# Substitutions in a minibinder against lipoprotein LppC

The site on lipoprotein LppC from Fundidesulfovibrio posed a problem of mixed chemistry. It consisted mostly of loops, with a few strand residues, and its aliphatic side chains lay scattered among glycines, prolines and polar groups. A binder for such a surface has to cover nonpolar atoms without leaving polar ones buried and unpaired.

Target sequence: MKGFARAAFLAALFLFLAGAEARASALSVSSPAFKDGERMPRQSGCEGGDRSPPLQVVGVPGEAKSLAILMTEQDSPRGQQPLWIAYNLAPTYISIAENQPRTRQLKGGGMQIALGNAKPGYTGPCPPAGVTRRYLIEVFALDSLLDLPENATKQDFLLAVEGHILVRGWITGRYKK

Starting minibinder, 63 residues: MALIKLTEEEIREIYEENLRAIKQQAKANGGKVYGPRYADPPNTFEEFKADYERWFEAIRRLR

All structures and binding effects described here were computed, and experiments would be needed to confirm them. Each step made one substitution in the running best, which was initially the starting design.

Step 1. F48A removed an aromatic ring in helix 2 of the binder that had rested against target T92. In comparison to the running best, the binder carrying F48A showed a predicted loss of affinity, and F48 was kept. The variant could not be placed on the target with confidence, so its contacts were unknown. The ring may have covered T92 or supported the binder's own fold in a way that a methyl group could not.

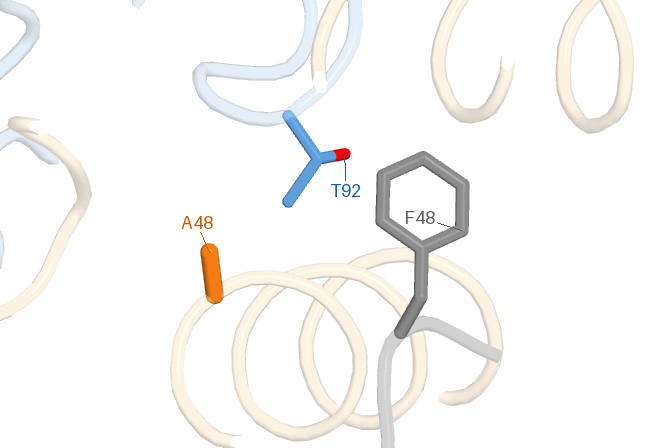
F48A beside target T92, with the variant laid onto the earlier pose, the old side chain in gray, the new one in orange and the target in blue. Here and below, any dashes link polar atoms that lie close in one sampled model; only those that persist from model to model count as bonds in the text.

Step 2. Q25F replaced a helix 1 glutamine that lay against target V58. The predictions made Q25F a winner for binding, and it entered the running best. The phenylalanine contacted both S28 and V58 on the target's strands. Elsewhere, binder M1 met target R104, while binder E17 and Y38 lost contact with target S95 and I94, respectively. A broad nonpolar ring plausibly covered this strand surface better than a flexible amide had.

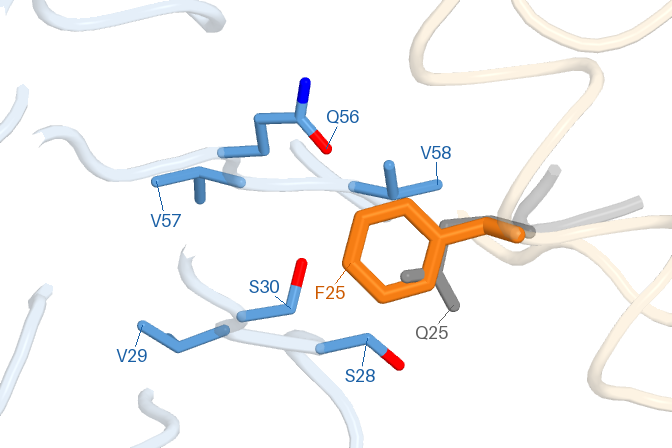
Q25F with target S28, Q56, V58 and their neighbours.

Step 3. N18L changed a helix 1 asparagine that hydrogen-bonded to the backbone of target T92 and leaned on I94. As modelled, N18L probably left the binder holding the target less tightly, and it was set aside. No reliable bound arrangement emerged. Leucine is close to asparagine in size but has no side-chain donor or acceptor, so the likely cost was a target backbone group left without its partner.

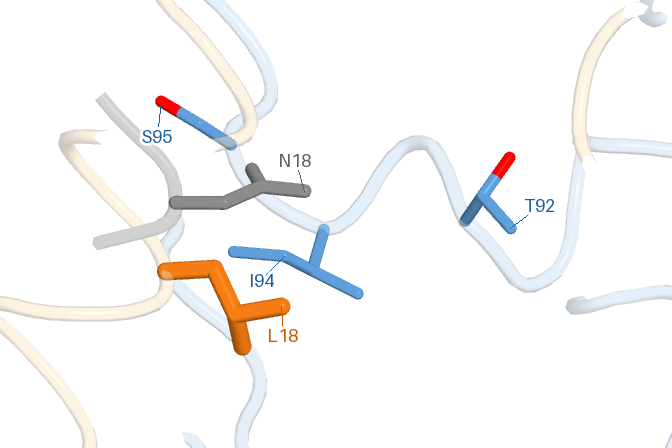
N18L with target T92, I94 and S95.

Step 4. D51V exchanged a helix 2 aspartate, which sat against target T92, for a branched nonpolar residue. With D51V, affinity was expected to increase, and the substitution was carried forward. The binder shifted, and V51 contacted target G62, P91 and T92. Binder I4 moved its backbone hydrogen bond from target G108 to K107, and binder Y52 settled against T92. Binder M1 and L6 lost their contacts with target R104 and K107, and binder R54 approached the like-charged target K65. Valine probably suited this proline-containing surface because a carboxylate is costly to remove from water, although the shift may also have contributed.

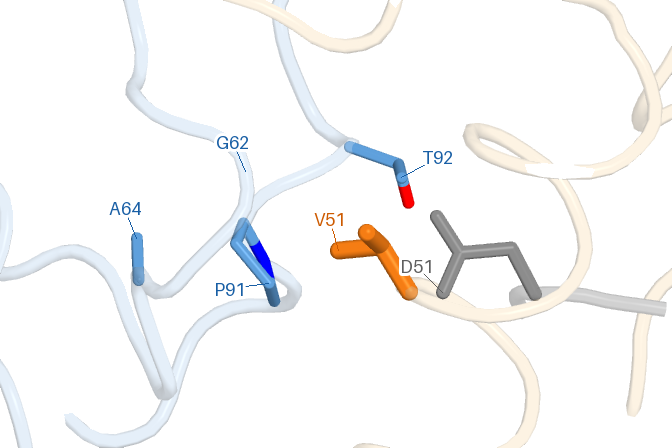
D51V with target G62, A64, P91 and T92.

Step 5. A21V enlarged a helix 1 alanine that only grazed target Q56 and V58. For A21V, predicted binding went up, and the variant became the running best. V21 fitted against Q56 and the binder shifted again. Binder L3 met target Q105, E17 returned to target S95, and N18 hydrogen-bonded to the target T92 backbone, while I4 lost its hold on target K107 and V51 left target P91. The added methyl groups may have filled a gap between the helix and the strand.

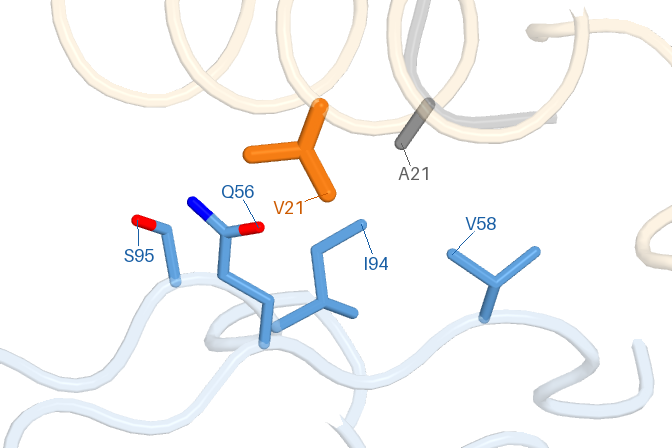
A21V with target Q56, V58, I94 and S95.

Step 6. A2S added a hydroxyl in the binder's N-terminal loop, where alanine brushed target Q105. Relative to the running best, the binder carrying A2S showed essentially no change in computed affinity, and it was not retained. Serine made only glancing contact with target Q105 and K107, and binder L3 came away from Q105. The position appeared too peripheral for a hydroxyl to matter.

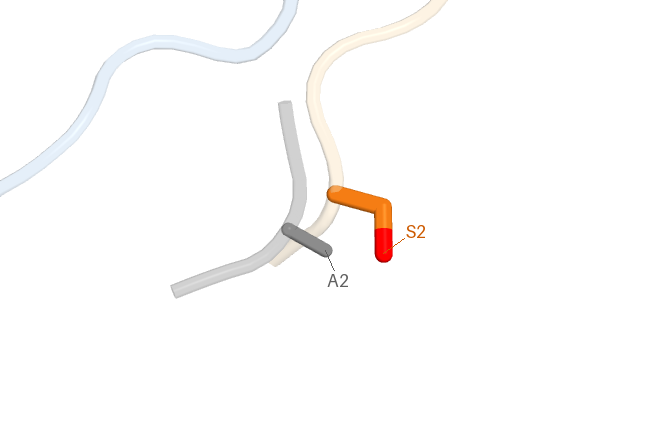
A2S, with no target residue near enough to be drawn.

Step 7. Y52L replaced a helix 2 tyrosine that by then made only marginal contact with target T92. The predictions marked Y52L as a loser for binding by a large margin, and tyrosine stayed. Leucine lightly touched target A90 and T92. The binder moved, bringing I4 against target K107 and V21 against target I94 while separating L3 from target Q105. These contacts did not explain so large a loss. One possibility was that the tyrosine braced the binder's own structure and thereby positioned other interface residues.

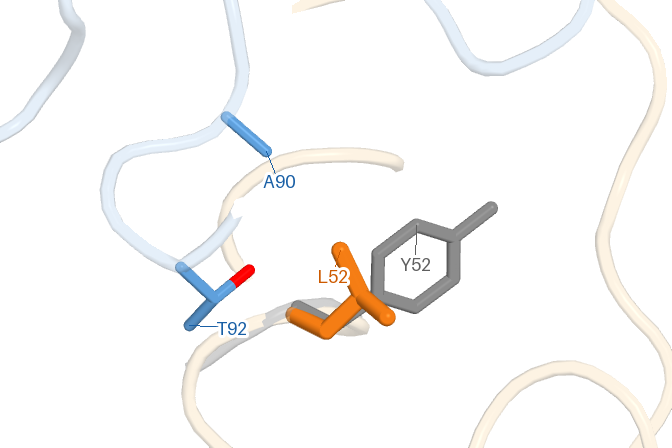
Y52L with target A90 and T92.

Step 8. F25M put a flexible thioether in place of the helix 1 ring that covered target S28 and V58. F25M probably loosened binding, according to the predictions, and was discarded. Methionine reached target S28, Q56 and V58, and binder I22 met V58, but binder L3 and E17 parted from target Q105 and S95. Reaching the same residues was apparently insufficient, which suggested that the flat, rigid shape of phenylalanine mattered.

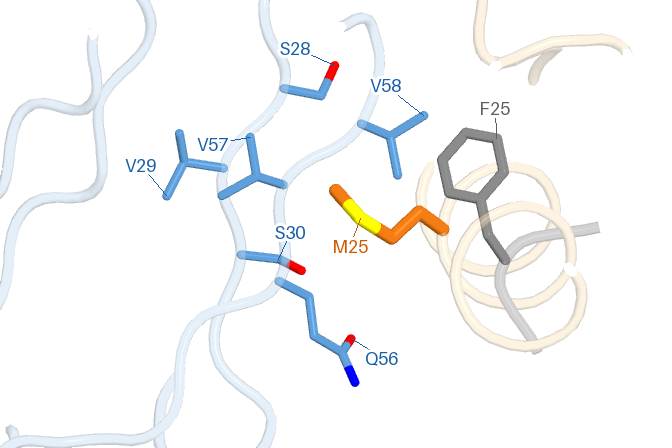
F25M with target S28, Q56, V58 and adjacent residues.

Step 9. A2E introduced a negative charge at the N-terminal loop alanine that skimmed target Q105. In the case of A2E, affinity was expected to stay put, and the running best was unchanged. Glutamate likewise only skimmed Q105. As with serine, the side chain probably remained mostly in water, where it neither helped nor hindered.

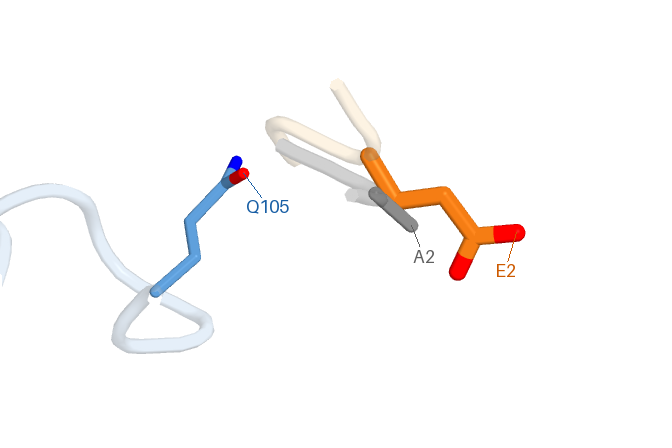
A2E with target Q105.

Step 10. L62T placed a smaller, more polar residue at the end of helix 2, where leucine rested on target L145. For L62T, modelled binding held about level, and leucine was retained. Threonine scarcely reached L145, binder V21 gained contact with target I94, and binder L3 lost contact with target Q105. Either the contact between the leucines was worth little, or the changes elsewhere offset its weakening.

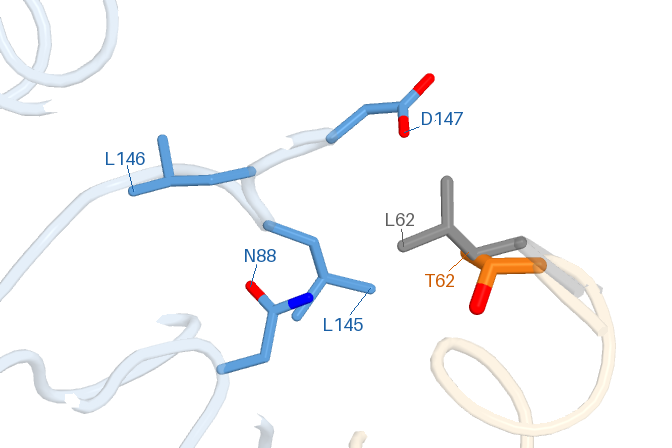
L62T with target N88, L145, L146 and D147.

Step 11. R37Y altered the loop between the binder's helices, where arginine made faint contact with target P61 and V167. Compared with the running best, the binder carrying R37Y had about the same predicted affinity, and it was not carried forward. Tyrosine lay against P61, while binder L3 lost contact with target Q105. Aromatic rings often pair well with proline, but any such benefit here seemed small or was cancelled elsewhere.

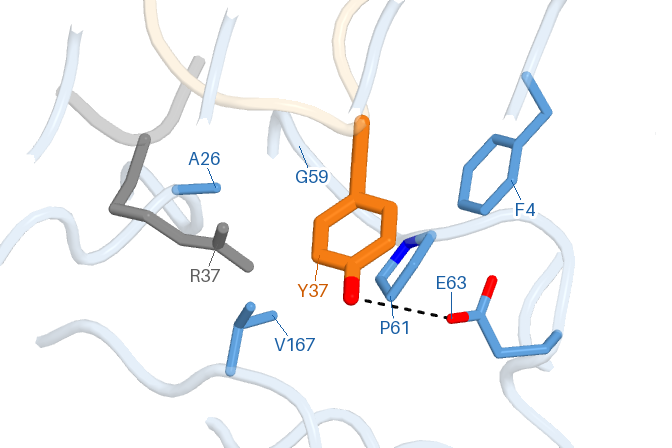
R37Y with target G59, P61, E63 and V167 among the residues drawn, and the old binder laid onto the new pose.

Step 12. R63Q replaced the binder's C-terminal arginine, which had no persistent contact with the target. R63Q counted as a predicted winner for binding and joined the running best. Glutamine lay against target M111. At the other end of the binder, M1 and I4 both contacted target K107, and I4 regained its backbone hydrogen bond to that residue. A shorter, neutral side chain may have been easier to seat beside methionine, though the gain could also have come through the N-terminal contacts.

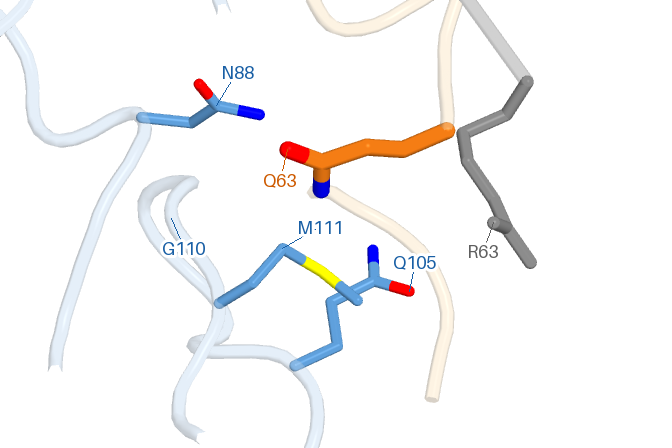
R63Q with target N88, Q105, G110 and M111.

Step 13. Y38M changed a tyrosine in the binder's connecting loop that lay over target G59 and V60. In the predictions, Y38M probably left the binder attached just as tightly, and it was not adopted. Methionine kept only a slight touch on G59. The tyrosine's contact with this target loop therefore seemed to contribute little.

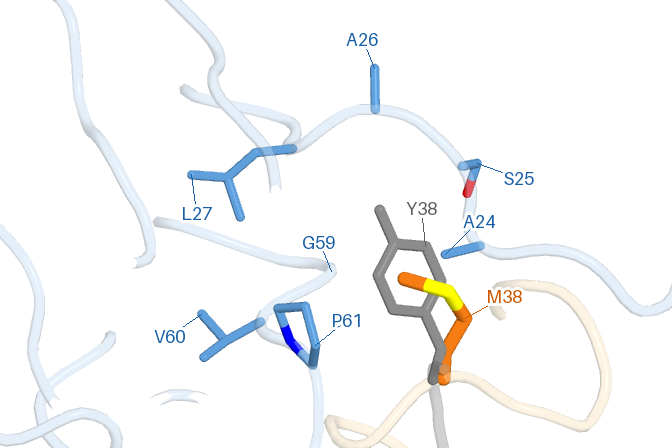
Y38M with target A24 to L27 and G59 to P61.

Step 14. I4V shortened an N-terminal loop residue that leaned on target K107 and shared a backbone hydrogen bond with it. With I4V, affinity was expected to remain about the same, and isoleucine stayed. Valine preserved both interactions. This was consistent with a contact that relied on the main chain and did not need the extra carbon of isoleucine.

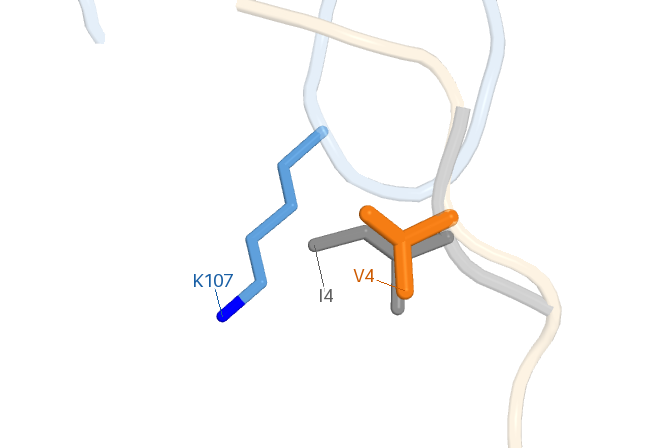
I4V with target K107.

Step 15. Y38F removed the hydroxyl from the binder's loop tyrosine next to target G59 and V60. For Y38F, computed binding stayed put, as did the running best. Phenylalanine made no lasting contact with the target. Together with Y38M, this suggested that neither the hydroxyl nor the ring at this position was important to binding.

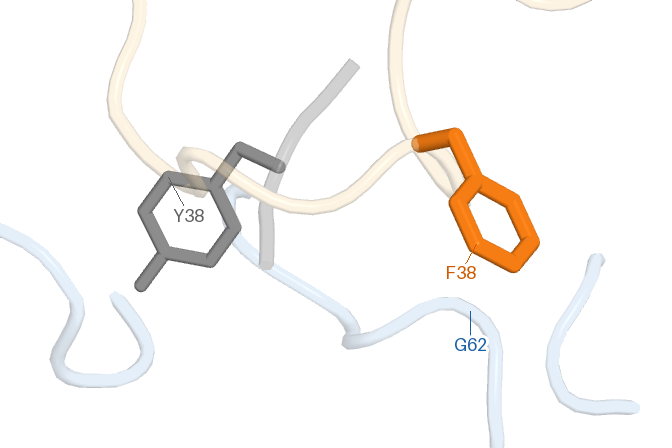
Y38F with target G62, the old binder laid onto the new pose.

Step 16. F25L substituted a branched aliphatic side chain for the helix 1 ring on target S28 and V58. Against the running best, the binder carrying F25L showed a loss of predicted affinity, and F25 was kept. Leucine held V58 but no longer covered S28, and binder E17 lost contact with target S95. Since methionine had also fallen short, the patch appeared to favor an aromatic face over nonpolar character alone.

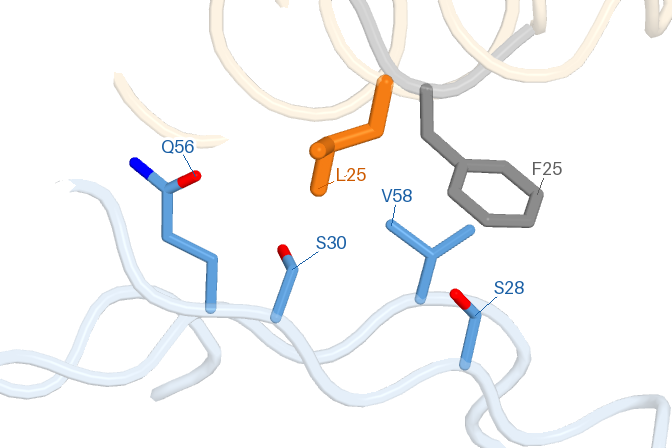
F25L with target S28, S30, Q56 and V58.

Step 17. R37E reversed the charge of the binder's loop arginine, whose backbone now hydrogen-bonded to that of target G62. R37E rated as neutral for predicted binding and was not retained. Glutamate had no consistent target contact. With arginine, tyrosine and glutamate all faring alike, neither the charge nor the backbone bond at this position seemed to count for much.

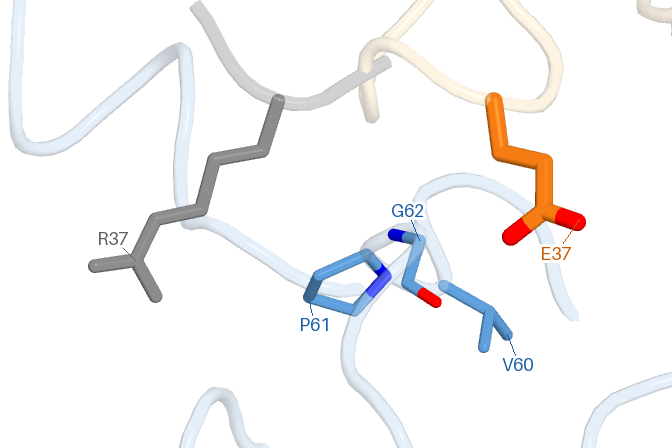
R37E with target V60, P61 and G62, the old binder laid onto the new pose.

The best design overall carried A21V/Q25F/D51V/R63Q. It was predicted to bind far better than the starting design, and its interface was modelled with confidence.

Final sequence: MALIKLTEEEIREIYEENLRVIKQFAKANGGKVYGPRYADPPNTFEEFKAVYERWFEAIRRLQ

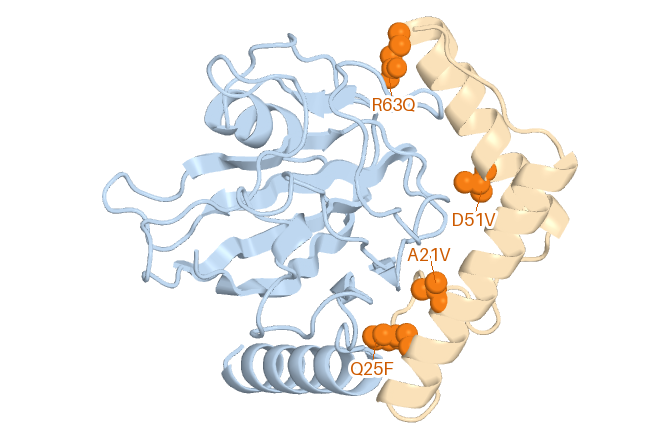
The whole final complex, with the target in pale blue, the binder in pale orange and the side chains changed by A21V/Q25F/D51V/R63Q as orange spheres.

Taken together, the predictions favored an interface carried mainly by the binder's two helices. On helix 1, they favored an aromatic ring at position 25 over target S28 and V58, a small branched side chain at 21 against target Q56 and I94, and asparagine at 18 to pair with the target T92 backbone. On helix 2, they favored valine over aspartate at 51, next to T92, and aromatic residues at 48 and 52, even though Y52 made little direct contact. At the C-terminus, glutamine beside target M111 was preferred to arginine. Binder W55, which hydrogen-bonded to the target N88 backbone and covered L89 to P91 and G109, also lay in the final interface, as did binder I22 and I59, but these were never varied.

The predictions tolerated the substitutions tried at binder positions 2, 4, 37, 38 and 62. They argued against replacing the rings at 25, 48 and 52 with the nonaromatic side chains tested, above all at 52, and against trading the hydrogen-bonding amide at 18 for a purely nonpolar group.